Designing a minibinder for a putative bacterial glucosyl-3-phosphoglycerate synthase

An aspartate in a target loop offers its negative charge to the beginning of the binder's first helix. It marks one end of a site on this putative glucosyl-3-phosphoglycerate synthase that continues across a largely nonpolar helical surface. All structures and effects on binding here are computed estimates, with no experiment behind them.

Target sequence: MLSVVIPTRNSEDSLALTLASLVPAAADGFVREVVIVDAGSKDQTEVVADVTGCTFLRGEEPLGVRLARGASEATRGNWLLFLRPGVILEAGWHREVASLIERLERSVGKGADQAIVFRFALDALGPGARLSEWAVAVARGITGVPHCAQGLLISREHYRRLGGHRPLPVMEDVDIFRRIGRSRWVTARAKASIVASAWPGEMQRGIRRSVSRTLAALAIPPRFLVRLHGLPAQSSSDTRA

Starting binder, 66 residues: GYEALKELLDKVKEKLEKNKDAKAQARLSKKYENLSDEELIEKNREFLKIAIKSIERILEKEKKKQ

A model of the two together, with the target as the first chain:
């Protein structure tokens, strides 16, 4: 059973989307709580959290500190799900995840220490979106680091052994992904879908950076890199949004 | 934002029309543990209406930026 942690700042629409995608899992008792760690929203983010009954924690600490605080306050689940606002989880995701968690909990030794991410998807039409999805997947294959939009599903005990999120000025989610390590990821079949206009520009730039790094790693000449319009933005600075 | 967002909108509208899922609210936080089923249904309706408005605002932004 899960505790969900969502970092927010001026996220009234994007938080509503993500919470709406969690409703079936909450109704089935799979999501036991949602903890919002808010960085000083001035819009209706707190109202959205209140109406749904989320725990709302306000603080202007760095993202990693807020995520760690959220995980500490989220006491009802044995697994933690870190999600960014604006991510839509594919219907039926919690049934797949329940099976994955059951298998992982039966494992011993290193097999017990695996974390789950969802499959990256852009909710847009056209070949540019498909190219970006492909590029994000290839960048992950090269770097071993999932995109932050893919979520992070990790047991509380594994999170504790890692030392949790660190108080870094930037790239707090990349740091924990690196510490988990390339060989310890399970990718669910369920998609984590992103809508461009629901995301802060900093997160969209992170996607563009991943695409550019992938194309550079494939030795594509710089002139073609300049021609690729619509590349996603870098996601590492979303704490400022 | 088209396929996943439109699917979510359809599902939220369907749930609002059926209005039967008080359990979602009761499971998200202890602060709603003592509400009656009727009060939880009304909280869920309030959220579903907010979610519809948010999804529609995002769809309009996508339409204008396309």

The binder has two helices joined by a long loop. Each trial changes the running best, initially this starting design, and is compared with it.

Trial 1. What does A26V/L28F do in the binder's long loop?

Result: The design ranks better and becomes the running best. Binder Leu28 touches target Ala26 and Thr52. Phe28 keeps these, reaches Leu19, Leu22, Val34 and Cys54, and forms a backbone hydrogen bond with Val34. Binder Val26 meets target Val23, where alanine has no lasting contact. Broader nonpolar packing may explain the gain, though neither change is tested alone.

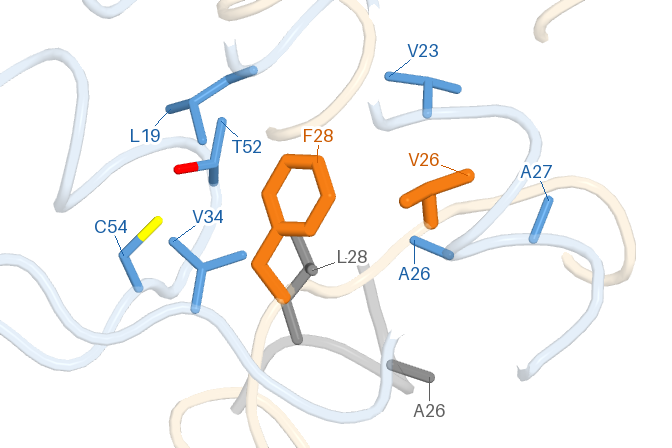
A26V/L28F near target Leu19, Val23, Ala26, Val34 and Thr52, with old side chains gray, new ones orange and target residues blue. These views use one predicted model apiece and draw its polar contacts as dashes; the discussion ignores those that don't recur across predictions.

Trial 2. How does the binder fare with E7D/R57M, one change in each helix?

Result: It ranks worse. Binder Arg57 forms a salt bridge with target Asp13, which neutral methionine cannot replace. Binder Glu7 only grazes target Ala91, and Asp7 has no consistent partner. The missing charge pair is the likelier cause, but the changes are not separated.

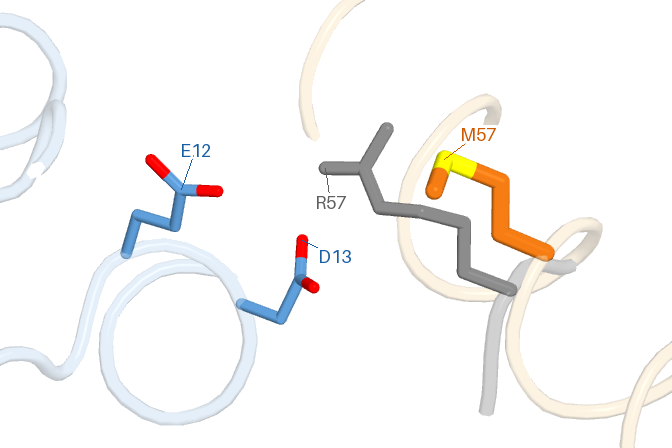
R57M beside target Glu12 and Asp13.

Trial 3. What follows from Q25L in the long loop?

Result: A better ranking follows, and Leu25 is carried forward. In the running best, binder Gln25 makes no dependable contact, whereas leucine rests on target Thr52, whose methyl group plausibly suits a nonpolar neighbor. Binder Asp21 also gains target Val23 and Ala27, while binder Val26 leaves Val23.

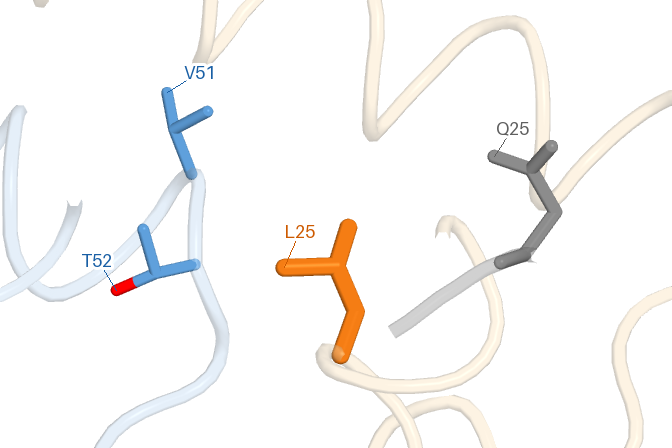
Q25L near target Val51 and Thr52, with the old binder laid onto the new pose.

Trial 4. How does L8M in the first helix compare?

Result: It ranks far worse. Binder Leu8 and Met8 both lie against target Leu17, Ala20, Ser21 and Ile88, so the contacts do not explain the drop. Branched leucine may fit this patch more snugly than flexible methionine.

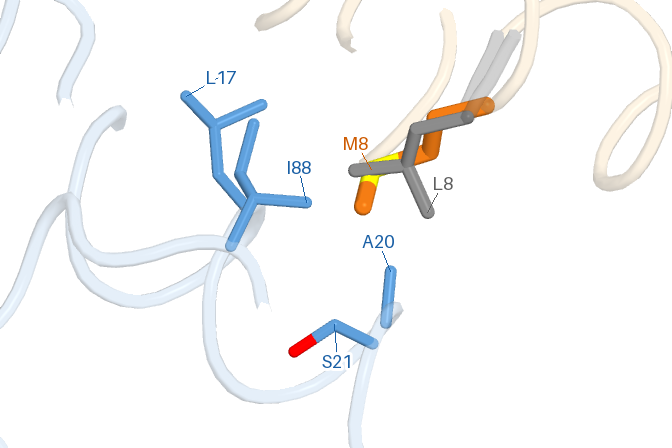
L8M among target Leu17, Ala20, Ser21 and Ile88.

Trial 5. What is the effect of N19Y in the long loop?

Result: The variant ranks worse. Neither asparagine nor tyrosine holds a contact with the target here. However, binder Asp21 loses target Val23 and Ala27, and binder Leu25 loses target Thr52, suggesting that the ring acts indirectly by rearranging the loop.

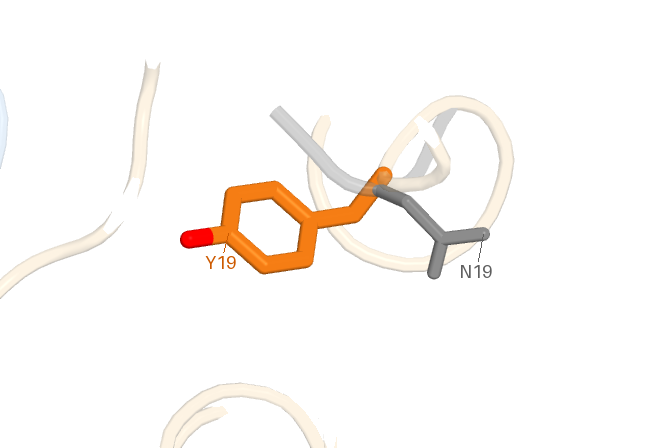
N19Y, with no target residue close enough to be drawn.

Trial 6. What happens with F47L/E62D in the second helix?

Result: The ranking is far worse, and the variant has no reliably predicted placement on the target. In the running best, binder Phe47 covers target Leu19, Ala20, Val51 and Thr52, while binder Glu62 touches target Val195 and hydrogen-bonds to the side chain and backbone of Ser197. Both replacements are smaller and may fall short of these partners, but the loss cannot be assigned to either.

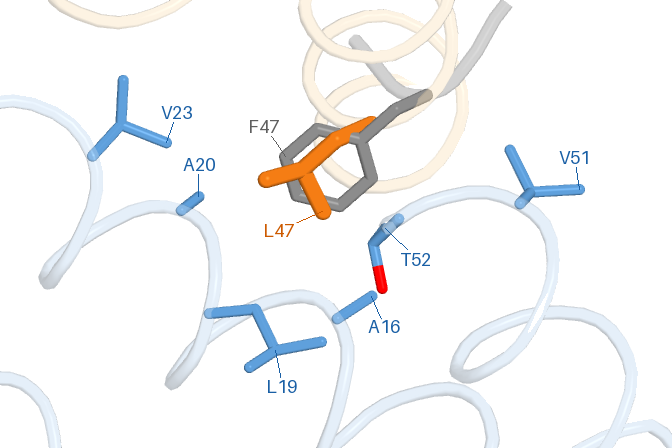
F47L near target Leu19, Ala20, Val51 and Thr52.

Trial 7. Where does F47W, in the second helix, place the design?

Result: It ranks far worse. Binder Trp47 retains phenylalanine's partners and adds target Val23, while binder Asp21 loses Val23 and Ala27. The larger ring may crowd a space that phenylalanine already fits. Touching more of the target does not guarantee stronger predicted binding.

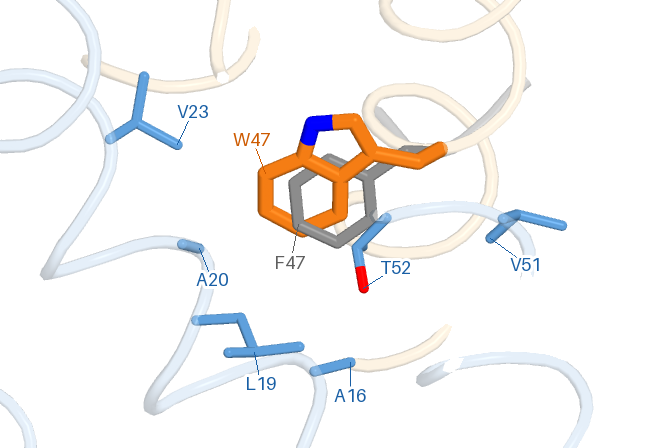
F47W near target Leu19, Ala20, Val23, Val51 and Thr52.

Trial 8. What does F28H/E33K do in the long loop?

Result: This pair ranks better, and both changes join the running best. Binder His28 gives up phenylalanine's contacts with target Val34 and Thr52. It instead lies against target Ala26 and Arg32, hydrogen-bonds to the backbone of Ala26, and bonds to Arg76 through its own backbone. A compact polar ring seems suited to this edge of the site, even though binder Lys30 now sits near the like-charged Arg76. Binder residue 33 has no regular partner before or after, but its charge reversal could still contribute.

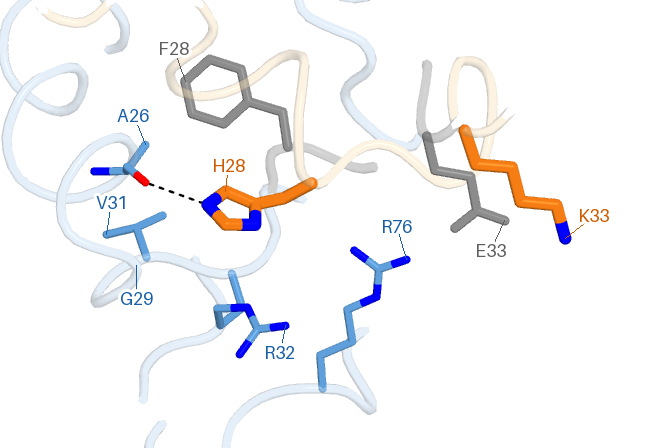
F28H/E33K near target Ala26, Arg32 and Arg76, with the old binder laid onto the new pose.

Trial 9. How does G1F/H28W, at the binder's N-terminus and in its long loop, turn out?

Result: It ranks far worse. Binder Trp28 trades histidine's hydrogen bonds for one to the backbone of target Thr52 and spreads over Leu19, Leu22, Val31 and Val34. Binder Phe1 settles on target Ala124 and Leu125, which glycine hardly reaches, while binder Tyr2 loses Leu125. Phenylalanine at 28 uses a similar patch in an improved design, so tryptophan's extra bulk or the altered terminus may be responsible.

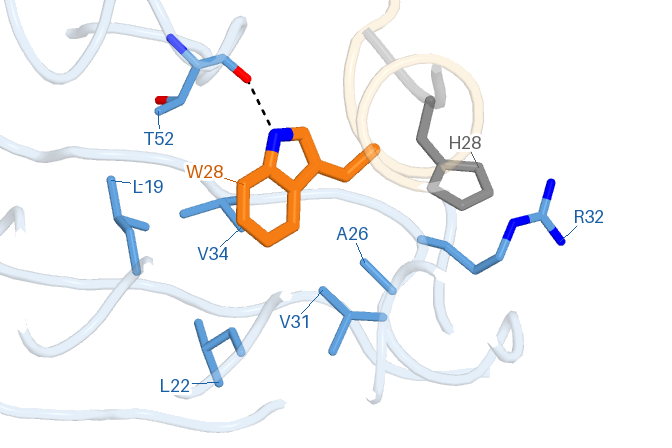
H28W near target Leu19, Leu22, Ala26, Val31, Val34 and Thr52.

Trial 10. What comes of G1S/A4E, around the start of the first helix?

Result: The design ranks far worse. Binder Ala4 sits against target Asp123 and hydrogen-bonds to it through the backbone. Glu4 loses that bond and brings a negative charge close to the aspartate. Binder Ser1 gains a backbone bond to Asp123, but binder Tyr2 loses target Asp123, Ala124 and Leu125. Repulsion is a plausible cause, although serine's role is unresolved.

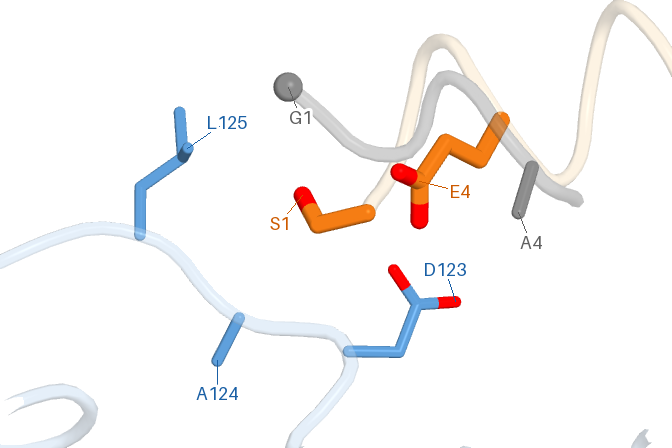
G1S/A4E near target Asp123, Ala124 and Leu125, with the old binder laid onto the new pose.

Trial 11. How does V26A/I58V, in the long loop and second helix, compare?

Result: The ranking is about the same, and the running best stays. Binder Ala26 replaces valine's packing on target Thr52 with a backbone hydrogen bond. Binder Val58 keeps target Ala198 and exchanges Asp13 for Leu17 and Val195. Both positions may tolerate smaller side chains, or the effects may cancel.

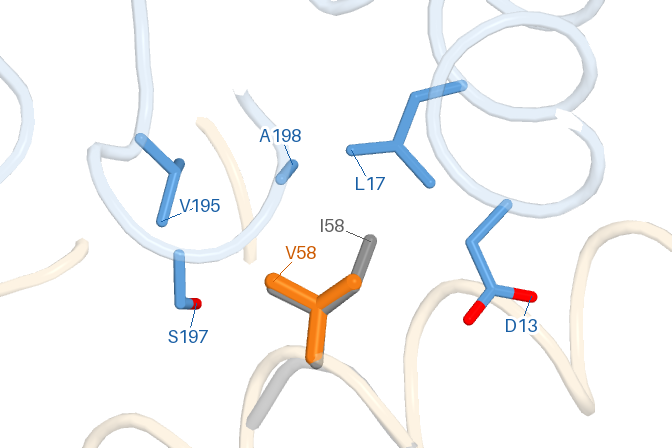
I58V near target Asp13, Leu17, Val195 and Ala198.

Trial 12. What is the effect of F47R/R57N in the second helix?

Result: The variant ranks far worse, and its position on the target cannot be modeled with confidence. Binder Phe47, which covers the largely nonpolar surface of target Ala16, Leu19, Ala20, Val51 and Thr52, gives way to a charged side chain. Neutral Asn57 cannot continue the salt bridge to target Asp13. Either change could account for the drop.

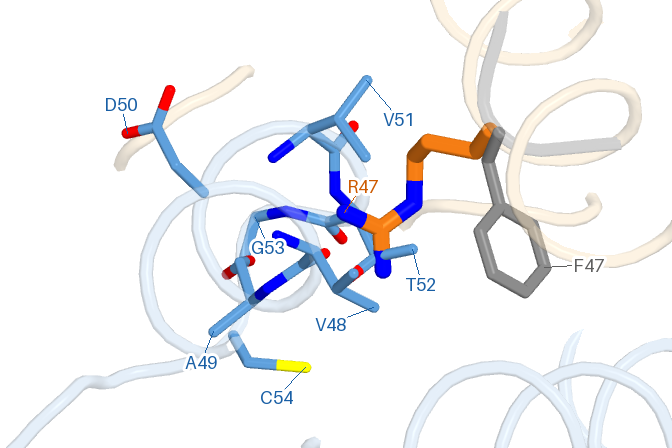
F47R near target Asp50, Val51 and Thr52, with the variant laid onto the earlier design's pose.

Trial 13. What happens with L5Y in the first helix?

Result: It ranks far worse. Binder Leu5 packs against target Ile88 and Val195, and its backbone bonds to Asp123. Tyr5 keeps only Val195, and binder Tyr2 loses its hold on target Asp123, Ala124 and Leu125. The bulky ring probably pushes the start of the helix out of place.

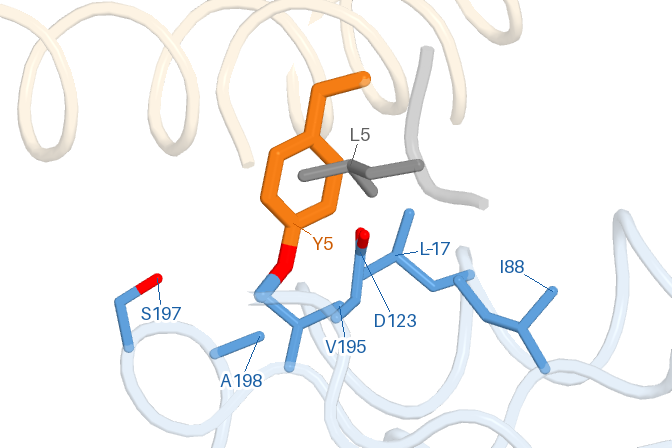
L5Y near target Ile88, Asp123 and Val195.

Trial 14. How does the binder fare with E3D/H28R, in the first helix and long loop?

Result: A worse ranking follows. Binder Asp3 preserves glutamate's backbone bond to target Asp123. Binder Arg28 keeps histidine's hydrogen bonds to target Ala26 and Arg76, but places a positive charge near target Arg32. That repulsion is the more apparent explanation, though the trial does not isolate it.

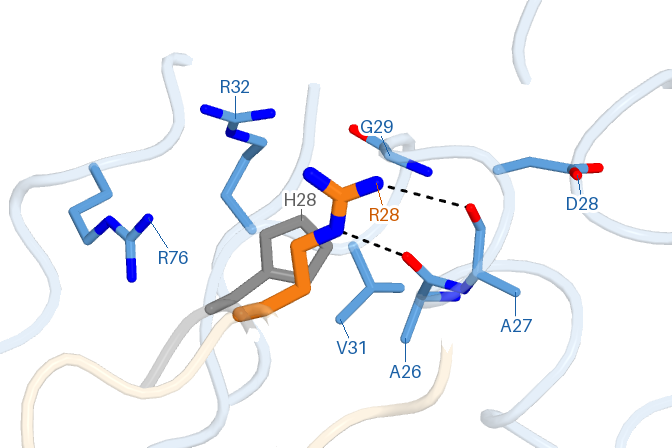
H28R near target Ala26, Arg32 and Arg76.

Trial 15. What does K61T do in the second helix?

Result: The ranking is essentially unchanged, so the change is not kept. Binder Lys61 only brushes target Asp13 and Ser197, while Thr61 rests on Ser197. Small gains and losses elsewhere accompany it, and this position appears tolerant.

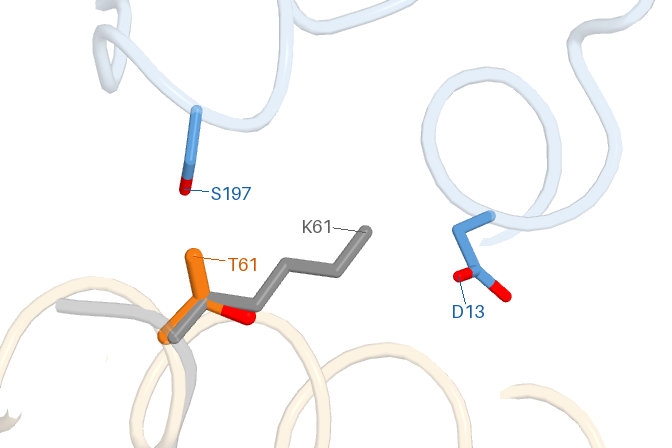
K61T near target Asp13 and Ser197.

The overall best is the design from trial 8, carrying Q25L/A26V/L28H/E33K relative to the start. It ranks far better than the starting design, and its interface is predicted with confidence.

Final binder: GYEALKELLDKVKEKLEKNKDAKALVRHSKKYKNLSDEELIEKNREFLKIAIKSIERILEKEKKKQ

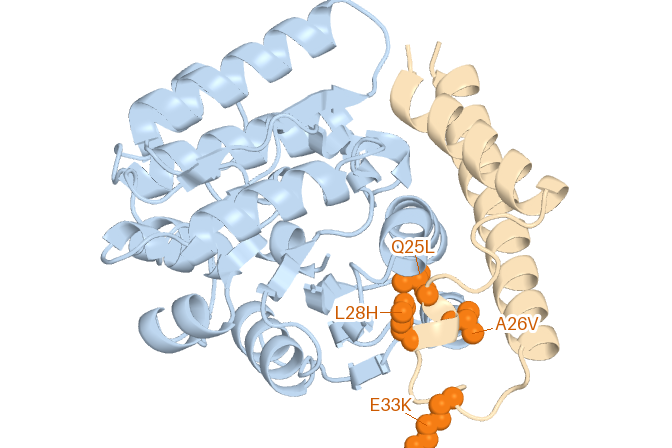
The whole final complex, with the target pale blue, the binder pale orange and side chains that differ from the start shown as orange spheres.

The predictions favor a binder whose first helix offers the backbone of residues 3 to 5 to target Asp123, with small, neutral Ala4 alongside and Tyr2 against target Ala124 and Leu125. They favor closely fitting nonpolar side chains: binder Leu5 on target Ile88 and Val195, binder Leu8 on target Leu17 and Ala20, and binder Phe47 across target Leu19, Ala20, Val51 and Thr52. In the loop, they prefer binder Leu25 on target Thr52 and, on evidence from paired changes, a compact polar ring at 28. Paired changes also support keeping binder Arg57 opposite target Asp13 and binder Glu62 within reach of target Ser197.

The models argue against larger rings at binder positions 5 and 47, methionine at 8 and tyrosine at 19. Less certainly, they disfavor tryptophan at 28, a smaller or charged residue at 47, a negative side chain beside target Asp123 and a positive one beside target Arg32. Binder positions 26, 58 and 61 appear to leave more freedom.